# Notebook: an antibody Fv against a Bacteroidota ester cyclase

The target is an ester cyclase from Bacteroidota, and the sequence shown may be only one domain of it. The binder is an antibody Fv, a VH paired with a VL. Every effect on binding described here comes from a structure prediction model, not from a laboratory test.

Target sequence: MIQFITGFHRAFSNISVQIHEVIGEANKVSLRKTITATHTGAFMGKAPTGKKVEMNVIEIDVLKDGRITDHWSRNDFMQVVQTL

Starting design, VH and VL: VH: EVQLVQSGAEVKKPGESLKISCQAFGYTFSDYAIEWIRQMPGQGLEWIGLISSKYSIINYNENFKGQATLSADKSSSTAYLQWSSLKASDTAMYFCARAYMEYYLRTTIDYWGQGTMVTVSS VL: DVVMTQTPLSLPVTPGEPASISCTSGQSLSESNGLYSLHWYLQKPGQSPKLLIYKISNRFSGVPDRFSGSGSGTDFTLKISRVEAEDVGVYFCSQASIVLVTFGQGTKLEIK

Folding the sequences together gives this model.
Amino acid sequence: MIQFITGFHRAFSNISVQIHEVIGEANKVSLRKTITATHTGAFMGKAPTGKKVEMNVIEIDVLKDGRITDHWSRNDFMQVVQTL
Amino acid sequence: EVQLVQSGAEVKKPGESLKISCQAFGYTFSDYAIEWIRQMPGQGLEWIGLISSKYSIINYNENFKGQATLSADKSSSTAYLQWSSLKASDTAMYFCARAYMEYYLRTTIDYWGQGTMVTVSS
Amino acid sequence: DVVMTQTPLSLPVTPGEPASISCTSGQSLSESNGLYSLHWYLQKPGQSPKLLIYKISNRFSGVPDRFSGSGSGTDFTLKISRVEAEDVGVYFCSQASIVLVTFGQGTKLEIK
Repeated sequence: MIQFITGFHRAFSNISVQIHEVIGEANKVSLRKTITATHTGAFMGKAPTGKKVEMNVIEIDVLKDGRITDHWSRNDFMQVVQTL
Repeated sequence: EVQLVQSGAEVKKPGESLKISCQAFGYTFSDYAIEWIRQMPGQGLEWIGLISSKYSIINYNENFKGQATLSADKSSSTAYLQWSSLKASDTAMYFCARAYMEYYLRTTIDYWGQGTMVTVSS
Repeated sequence: DVVMTQTPLSLPVTPGEPASISCTSGQSLSESNGLYSLHWYLQKPGQSPKLLIYKISNRFSGVPDRFSGSGSGTDFTLKISRVEAEDVGVYFCSQASIVLVTFGQGTKLEIK
């Protein structure tokens, strides 16, 4: 986990998040978002490609007393890696 | 004291682009979001979008996706609004504003820039 | 989009008398899910809008005690206990979240 996160930030720059939808009911919220970045460093044995990449994320967060207490997500990052 | 200083008034022709600056003073720029709002002459307020350096978030009003582009330069504490392919109907006062964000979901606009008048005449 | 409807749109008031502005949202602004906040702004003639009341009932710094906000769900109210000449301008309610900010049409307060 920590090593993957560190490797991601070393390999990708210009990270930006766009939140497309927020849907809420009771103490649960669902987010649909896109994370964009540029492949500027070595990653999983690949030299930097300079490619712009786009990762789509859907998540459900449970809120209690103004904090996220539970989080579930799915993303397409492995598909993105295959394009590098 | 918190202050947002915008670039000066602009007169444009249809089809031209626009870039407005908004320089922040009196607070740590990256701790707050910058929101952009416009007001057509004699009309109400219309939200354009938000940029947050703290959360790396850029969100747009769906009506302005593809037209408006938000950016920020943390080193100069300056946010920018770019607008492509202006129409006469884009004539408005454009405001930047500082926003406090609660856990990246709720926002409160607390301080507004002085506004930038943009006139688009055919 | 979340539509914010203000009434009245025009509010002539005698100085010293109370004033009340209503704001109705098209969707409930439930506090429990944390998605939306309700705010009030005043735009004095020739000026940028300024924050008056945030999160329904909290007065912003420097705002006189004669201003108060209340409400829940879909119905919200701004009250001015005693209108002064300096209170003239257009009042806007707003709902605000990370994905959408909308404003009411505005209520123009004038001295009659």

Numbering runs sequentially along each chain. The modelled site is mostly the face of a β-sheet, with greasy target side chains (Val17, Ile19, Val22, Val29, Leu31, Ile68) and a charged one, Asp61. In the starting design, CDR-H2 lies along target Val17 and Ile19: VH Ser56 and Ile58 make backbone-to-backbone hydrogen bonds with Val17, while VH Ile57 and Asn59 pack nearby. CDR-H3 brings Tyr103 to target Gly66 and Tyr104 to Leu31, Ile68 and Asp61. From VL, Leu35, Ile98 and Val99 add hydrophobic contacts. This design is the first reference.

## 1. VH Leu105Thr

VH Leu105 sits in CDR-H3 and only grazes target Leu31 and Leu63. The substitution exchanges a greasy side chain for a smaller, polar one. Once the Leu105Thr mutant is considered, binding to the target is expected to stay about level with the reference, which stands. Thr105 now packs against target Val22. Probably little is lost because the leucine had little contact to give up.

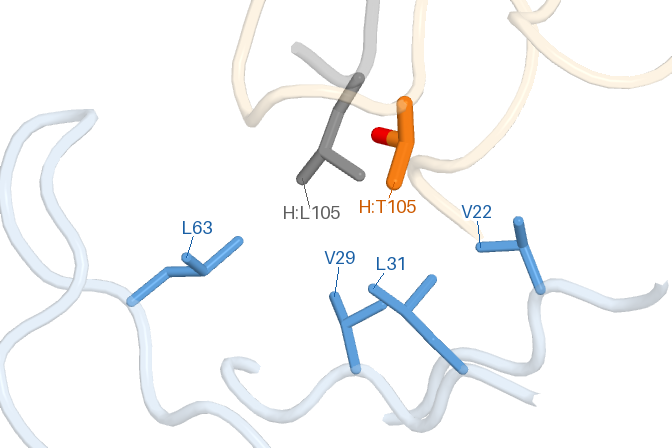
VH Leu105Thr near target Val22, Val29, Leu31 and Leu63, with the old side chain gray, the new one orange and the target's residues blue. In every panel, a dashed line is a polar contact in that particular model; the text follows the consensus of the predictions, so the two can differ.

## 2. VH Tyr104Asp

VH Tyr104, in CDR-H3, packs on target Leu31 and Ile68 and hydrogen-bonds to Asp61. The substitution puts a short, negatively charged side chain there. Tyr104Asp, compared with the reference, produces much looser predicted binding, so the reference stays. The model cannot place Asp104 reliably. A likely reason is that aspartate loses the aromatic ring and brings negative charge towards target Asp61.

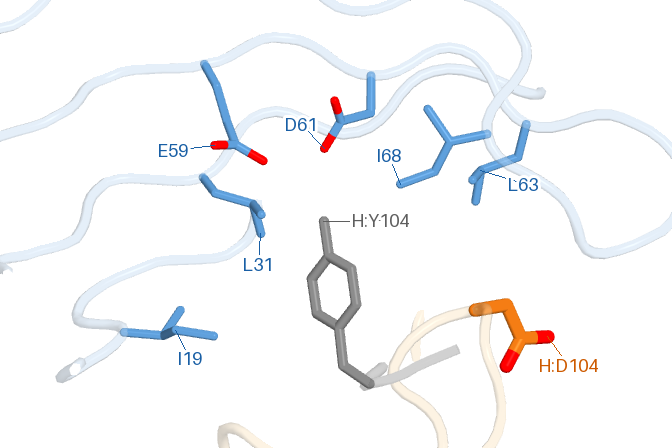
VH Tyr104Asp laid onto the reference pose, with target Ile19, Leu31, Glu59, Asp61, Leu63 and Ile68.

## 3. VL Val99Ser

VL Val99, in CDR-L3, packs on target Ile19 and Val22. Serine is smaller and polar. The Val99Ser substitution is likely a setback by the model's reckoning, and the reference is kept. Ser99 has no dependable modelled position, so its contacts cannot be read. The presumed cause is a loss of hydrophobic surface beside two greasy target residues.

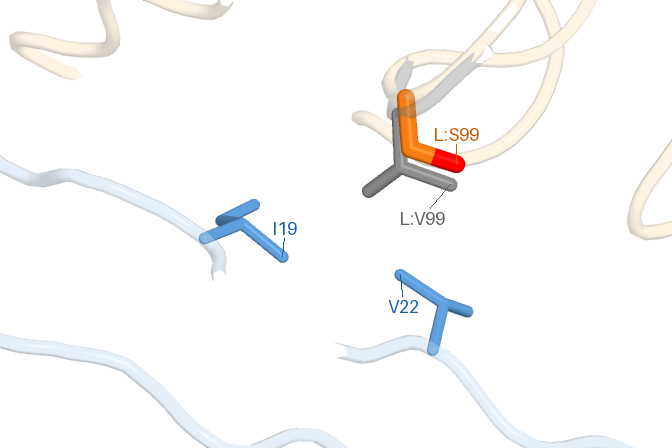
VL Val99Ser beside target Ile19 and Val22.

## 4. VL Ile98Leu

VL Ile98, also in CDR-L3, packs on target Ile19. Leucine keeps the size and greasiness but branches differently. Were the binder to take on Ile98Leu, the predicted result would be essentially no change in binding; the reference stands. Leu98 still packs on Ile19, which plausibly explains the tie. Elsewhere, VH Tyr104 gains packing on target Val29, Asp61 and Leu63, without a predicted benefit overall.

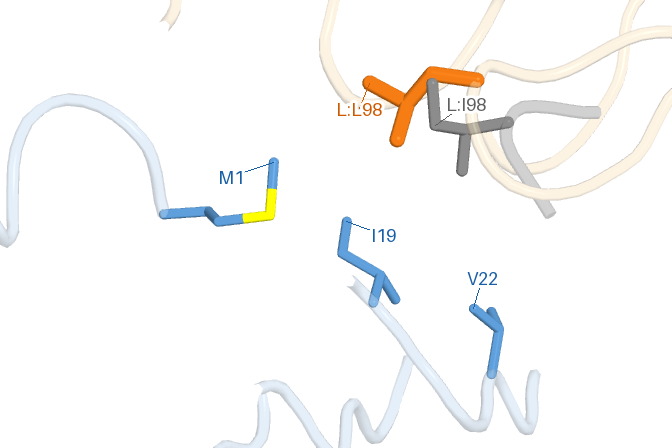
VL Ile98Leu with target Met1, Ile19 and Val22.

## 5. VH Asn59Gly + VL Ser32Arg

VH Asn59, in CDR-H2, packs on target Ile19, and its side chain hydrogen-bonds to that residue's backbone. VL Ser32, in CDR-L1, makes only marginal contact with target Ala26. The double mutant should bind the target less tightly than the reference, according to the model, and is not carried forward. Neither new residue is placed with confidence. Glycine has no side chain to replace asparagine's hydrogen bond, but the pair alone cannot apportion the blame.

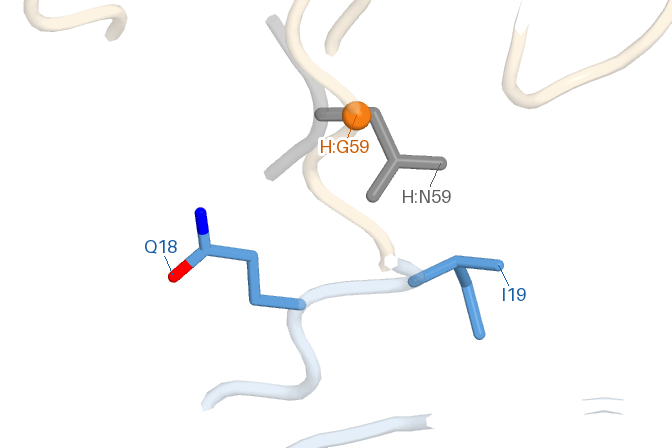
VH Asn59Gly with target Gln18 and Ile19.

## 6. VH Tyr104Phe

Here VH Tyr104, with its packing on target Leu31 and Ile68 and its hydrogen bond to Asp61, becomes phenylalanine. The ring remains; only the hydroxyl goes. The Tyr104Phe mutant's predicted binding underperforms the reference, which is retained. Phe104 is not confidently positioned. Since the hydroxyl is the sole chemical difference, losing the hydrogen bond to Asp61 is the likely reason.

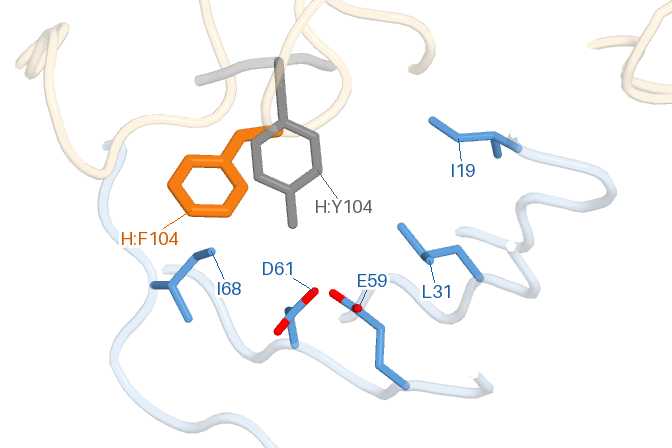
VH Tyr104Phe with target Ile19, Leu31, Glu59, Asp61 and Ile68.

## 7. VH Tyr103Gln

VH Tyr103, next door in CDR-H3, packs on target Gly66. Glutamine stays polar but lacks the ring. With Tyr103Gln, binding is expected to decrease relative to the reference, so the reference stays. The model gives Gln103 no trustworthy placement. The missing aromatic surface is a reasonable, though unproven, explanation.

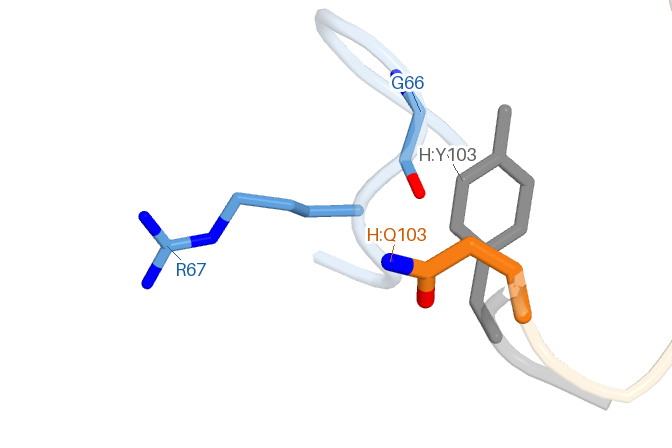
VH Tyr103Gln with target Gly66 and Arg67.

## 8. VH Ser56Phe + VL Gly34Pro

VH Ser56, in CDR-H2, contributes a backbone-to-backbone hydrogen bond with target Val17. VL Gly34, in CDR-L1, has no lasting target contact. Ser56Phe + Gly34Pro, compared with the reference, produces tighter predicted binding, and both substitutions carry forward as the new reference. Phe56 keeps the backbone bond, and Pro34 now packs on target Leu63. Added hydrophobic surface may help, but this mutant does not show which substitution matters.

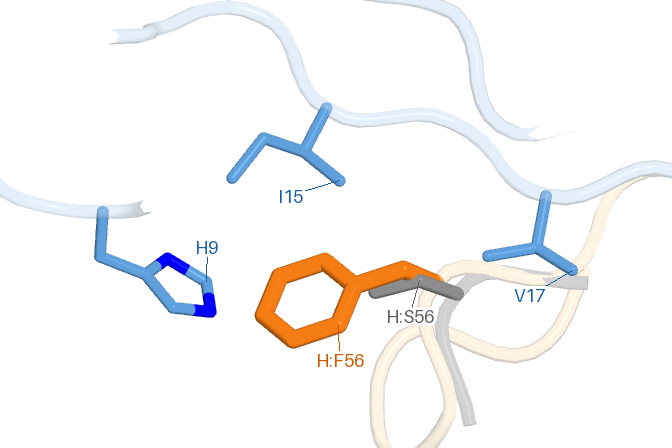
VH Ser56Phe with target His9, Ile15 and Val17.

## 9. VH Asn59Gly

Asn59Gly now appears alone, on the new reference. Asn59 still packs on target Ile19 and hydrogen-bonds to its backbone. The substitution is likely a setback in the model's ranking, and the reference stands. Gly59 makes no lasting contact. Phe56 gains packing on target Ile15, and Tyr103 both packs on and hydrogen-bonds to Glu59, yet these gains do not compensate. Loss of the asparagine side chain is the probable cause.

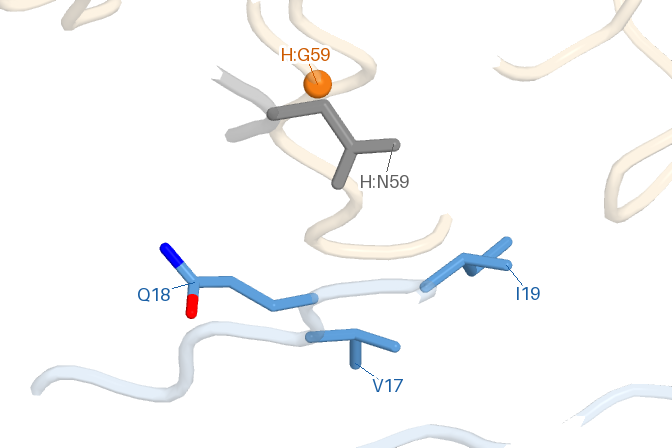
VH Asn59Gly with target Val17, Gln18 and Ile19.

## 10. VH Asn59Leu + VH Tyr104Ile

Two contact residues change together: Asn59, with its packing and hydrogen bond at target Ile19, and Tyr104, which packs on Val29, Leu31 and Ile68 and hydrogen-bonds to Asp61. Were the binder to take on both substitutions, the predicted result would be a large loss of binding. The reference stays. Neither new side chain is placed reliably. Both are greasy and cannot replace the lost side-chain hydrogen bonds, a likely shared cause, though their separate shares are unknown.

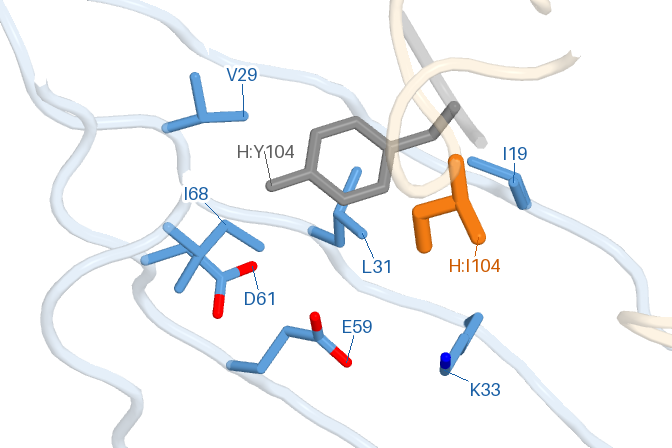
VH Tyr104Ile with target Ile19, Val29, Leu31, Lys33, Glu59, Asp61 and Ile68.

## 11. VH Tyr104Leu

Tyr104 changes alone again, from the same contacts with target Val29, Leu31, Ile68 and Asp61. The Tyr104Leu mutant should bind the target less tightly than the reference, the model suggests, so it is set aside. Leu104 only brushes Ile68, and the modelled pose shifts. Phe56 now packs on target Ile15, while Leu105 and VL Pro34 reach Val29. Leucine is hydrophobic but lacks both ring and hydroxyl, which probably accounts for the loss.

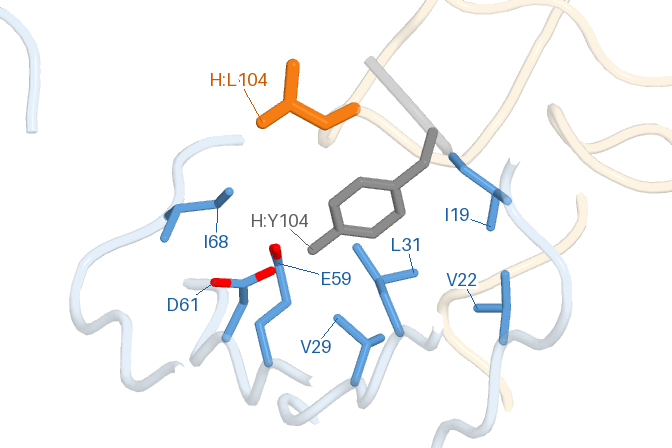
VH Tyr104Leu with target Ile19, Val22, Val29, Leu31, Glu59, Asp61 and Ile68.

## 12. VH Ile109Leu

VH Ile109 lies in CDR-H3 but makes no steady target contact. Leucine is a close hydrophobic relative. The Ile109Leu mutant's predicted binding outperforms the reference, and it becomes the new one. Leu109 makes no steady contact either. Phe56 gains target Ile15, and Tyr103 packs on and hydrogen-bonds to Glu59. Because the same gains accompany the weaker Asn59Gly mutant, they do not fully explain this result; an indirect effect on the loop is possible.

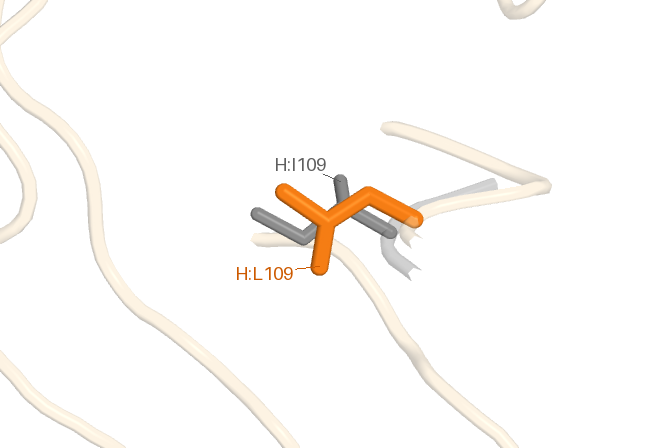
VH Ile109Leu, with no target residue close enough to be drawn.

## 13. VL Val99His

In the current reference, VL Val99 packs on target Ile19. Histidine is larger, polar and aromatic. Once Val99His is considered, binding is expected to decrease greatly relative to the reference, which stays. His99 packs on target His20 and its side chain hydrogen-bonds to that residue's backbone. VL Leu35 gains packing on Gly24, but VH Asn59 loses its packing on Ile19. Swapping a greasy contact for a polar one probably suits this patch poorly.

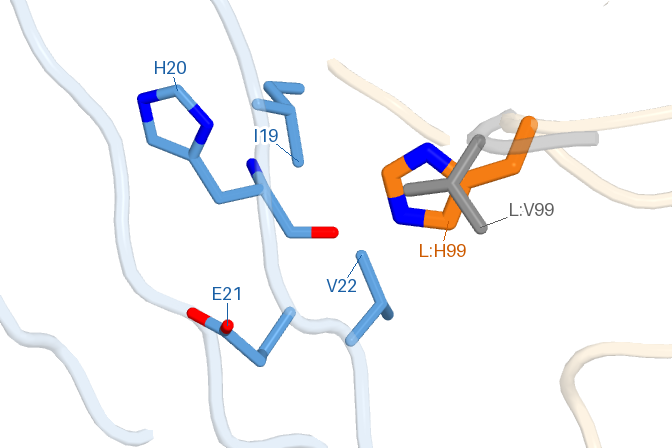
VL Val99His with target Ile19, His20, Glu21 and Val22.

## 14. VH Phe56Ser

This substitution returns VH position 56 to serine while leaving VL Pro34 in place. Phe56 packs on target Ile15 and makes the backbone bond with Val17. Phe56Ser, compared with the reference, produces roughly equivalent predicted binding, so the reference is unchanged. Ser56 keeps the backbone bond but not the packing. The phenylalanine ring therefore seems to add little in this context.

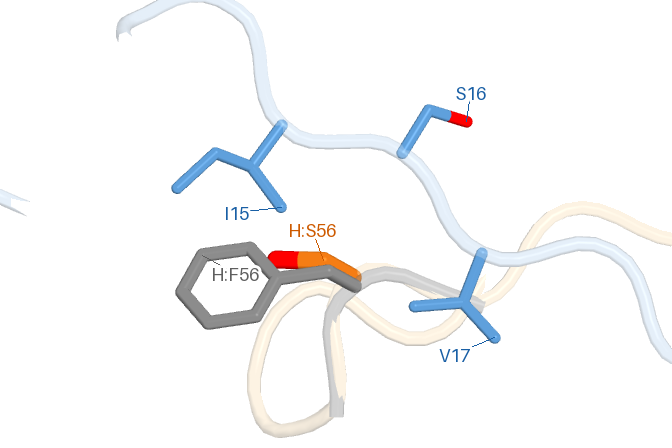
VH Phe56Ser with target Ile15, Ser16 and Val17.

## 15. VH Ile57Gln + VH Tyr103Ile

VH Ile57 packs on target Val17 and Ile19. Tyr103 packs on Glu59 and Ile68 and hydrogen-bonds to Lys33 and Glu59. The double substitution is likely a severe setback in the model, and the reference stands. Gln57 keeps only Ile19, while Ile103 holds no steady contact. Isoleucine cannot supply tyrosine's hydrogen bonds, a plausible contributor, but the two effects are not separated.

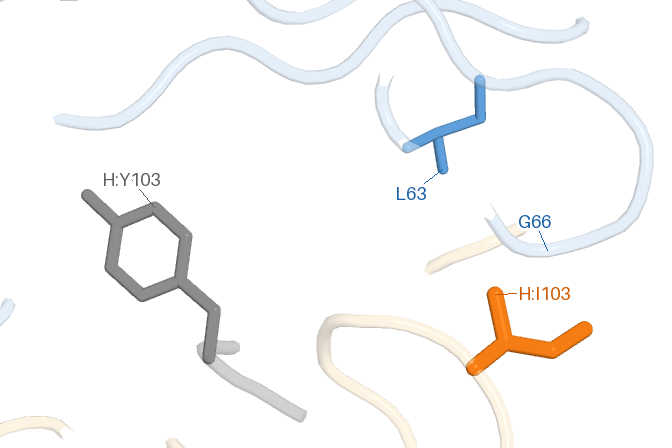
VH Tyr103Ile, the old binder laid onto the new pose, with target Leu63 and Gly66.

## 16. VH Ile58Leu

VH Ile58, in CDR-H2, meets the target through a backbone-to-backbone hydrogen bond with Val17. Were the binder to take on Ile58Leu, the predicted result would be almost no change in binding; the reference remains. Leu58 keeps that bond, which likely explains the tie, although VH Leu105 loses its packing on target Leu63.

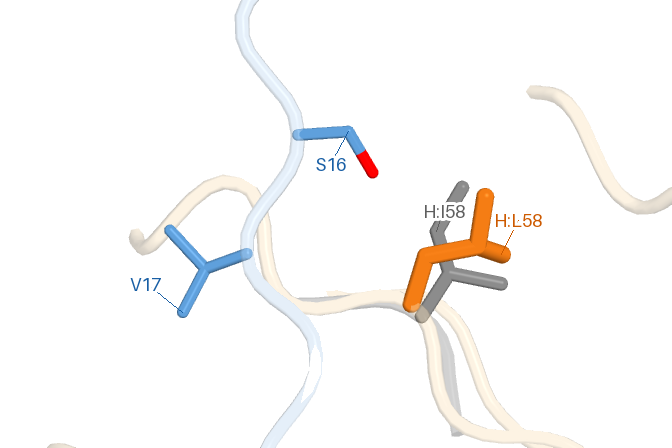
VH Ile58Leu with target Ser16 and Val17.

## 17. VH Glu102Tyr

VH Glu102, in CDR-H3, makes only slight contact with target Arg67. Tyrosine exchanges its negative charge for an aromatic ring and a hydroxyl. The Glu102Tyr mutant should bind the target more tightly than the reference, by the model's estimate, and it becomes the new reference. Tyr102 packs on Arg67 and Ile68, and its side chain hydrogen-bonds to the backbone of Ile68. This added contact is the likely reason.

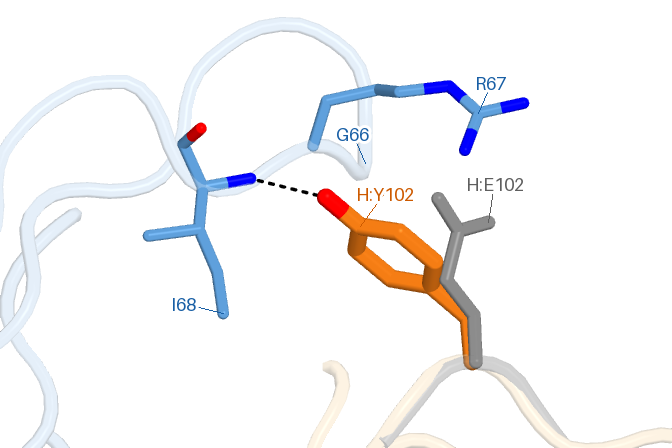
VH Glu102Tyr with target Gly66, Arg67 and Ile68.

## 18. VL Leu29Ile

VL Leu29 lies in CDR-L1 without a steady target contact. Isoleucine is similar in size and greasiness. The Leu29Ile mutant's predicted binding closely parallels the reference, which is kept. Ile29 also makes no steady contact, so a near-neutral result is unsurprising.

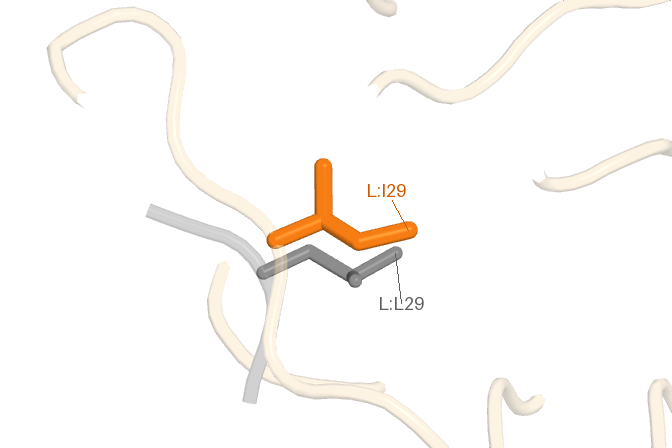
VL Leu29Ile, with no target residue close enough to be drawn.

## The final design

The overall best is the reference set by Glu102Tyr. It carries VH Ser56Phe, Glu102Tyr and Ile109Leu, plus VL Gly34Pro, and is predicted to bind far more tightly than the starting design. Its interface is modelled with confidence.

Final design, VH and VL: VH: EVQLVQSGAEVKKPGESLKISCQAFGYTFSDYAIEWIRQMPGQGLEWIGLISSKYFIINYNENFKGQATLSADKSSSTAYLQWSSLKASDTAMYFCARAYMYYYLRTTLDYWGQGTMVTVSS VL: DVVMTQTPLSLPVTPGEPASISCTSGQSLSESNPLYSLHWYLQKPGQSPKLLIYKISNRFSGVPDRFSGSGSGTDFTLKISRVEAEDVGVYFCSQASIVLVTFGQGTKLEIK

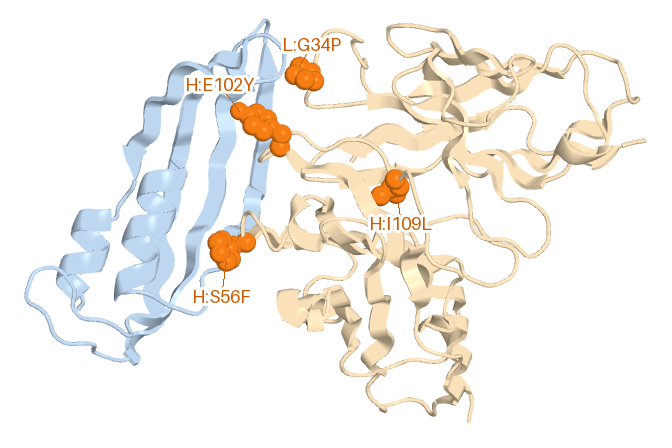
The whole final complex, with the target pale blue, the binder pale orange and the side chains that differ from the start shown as orange spheres.

## What this target wants from a binder

The predictions favor tyrosines in CDR-H3. At VH 104, the ring packs among target Val29, Leu31 and Ile68 while the hydroxyl serves Asp61; phenylalanine, leucine and aspartate each fall short, aspartate most severely. Tyrosine is also favored at 103, where glutamine alone is worse, and at 102, where it engages Arg67 and Ile68.

In CDR-H2, the predictions favor asparagine at 59, whose side chain bonds to the backbone of target Ile19; glycine alone weakens the design. Position 58 accepts isoleucine or leucine, as its key contact is through the backbone. Position 56 tolerates serine or phenylalanine. Ile57 packs well, but its only test came with a change at 103, so its own importance is unsettled.

On VL, a modest greasy residue is favored at 99, where both serine and histidine are worse, while isoleucine and leucine serve about equally at 98. The value of Pro34 is never isolated, and the benefit of Leu109 has no clear contact behind it. Above all, the predictions advise against giving up the paired ring and hydroxyl at 104, the asparagine side chain at 59, or the hydrophobic contact at VL 99.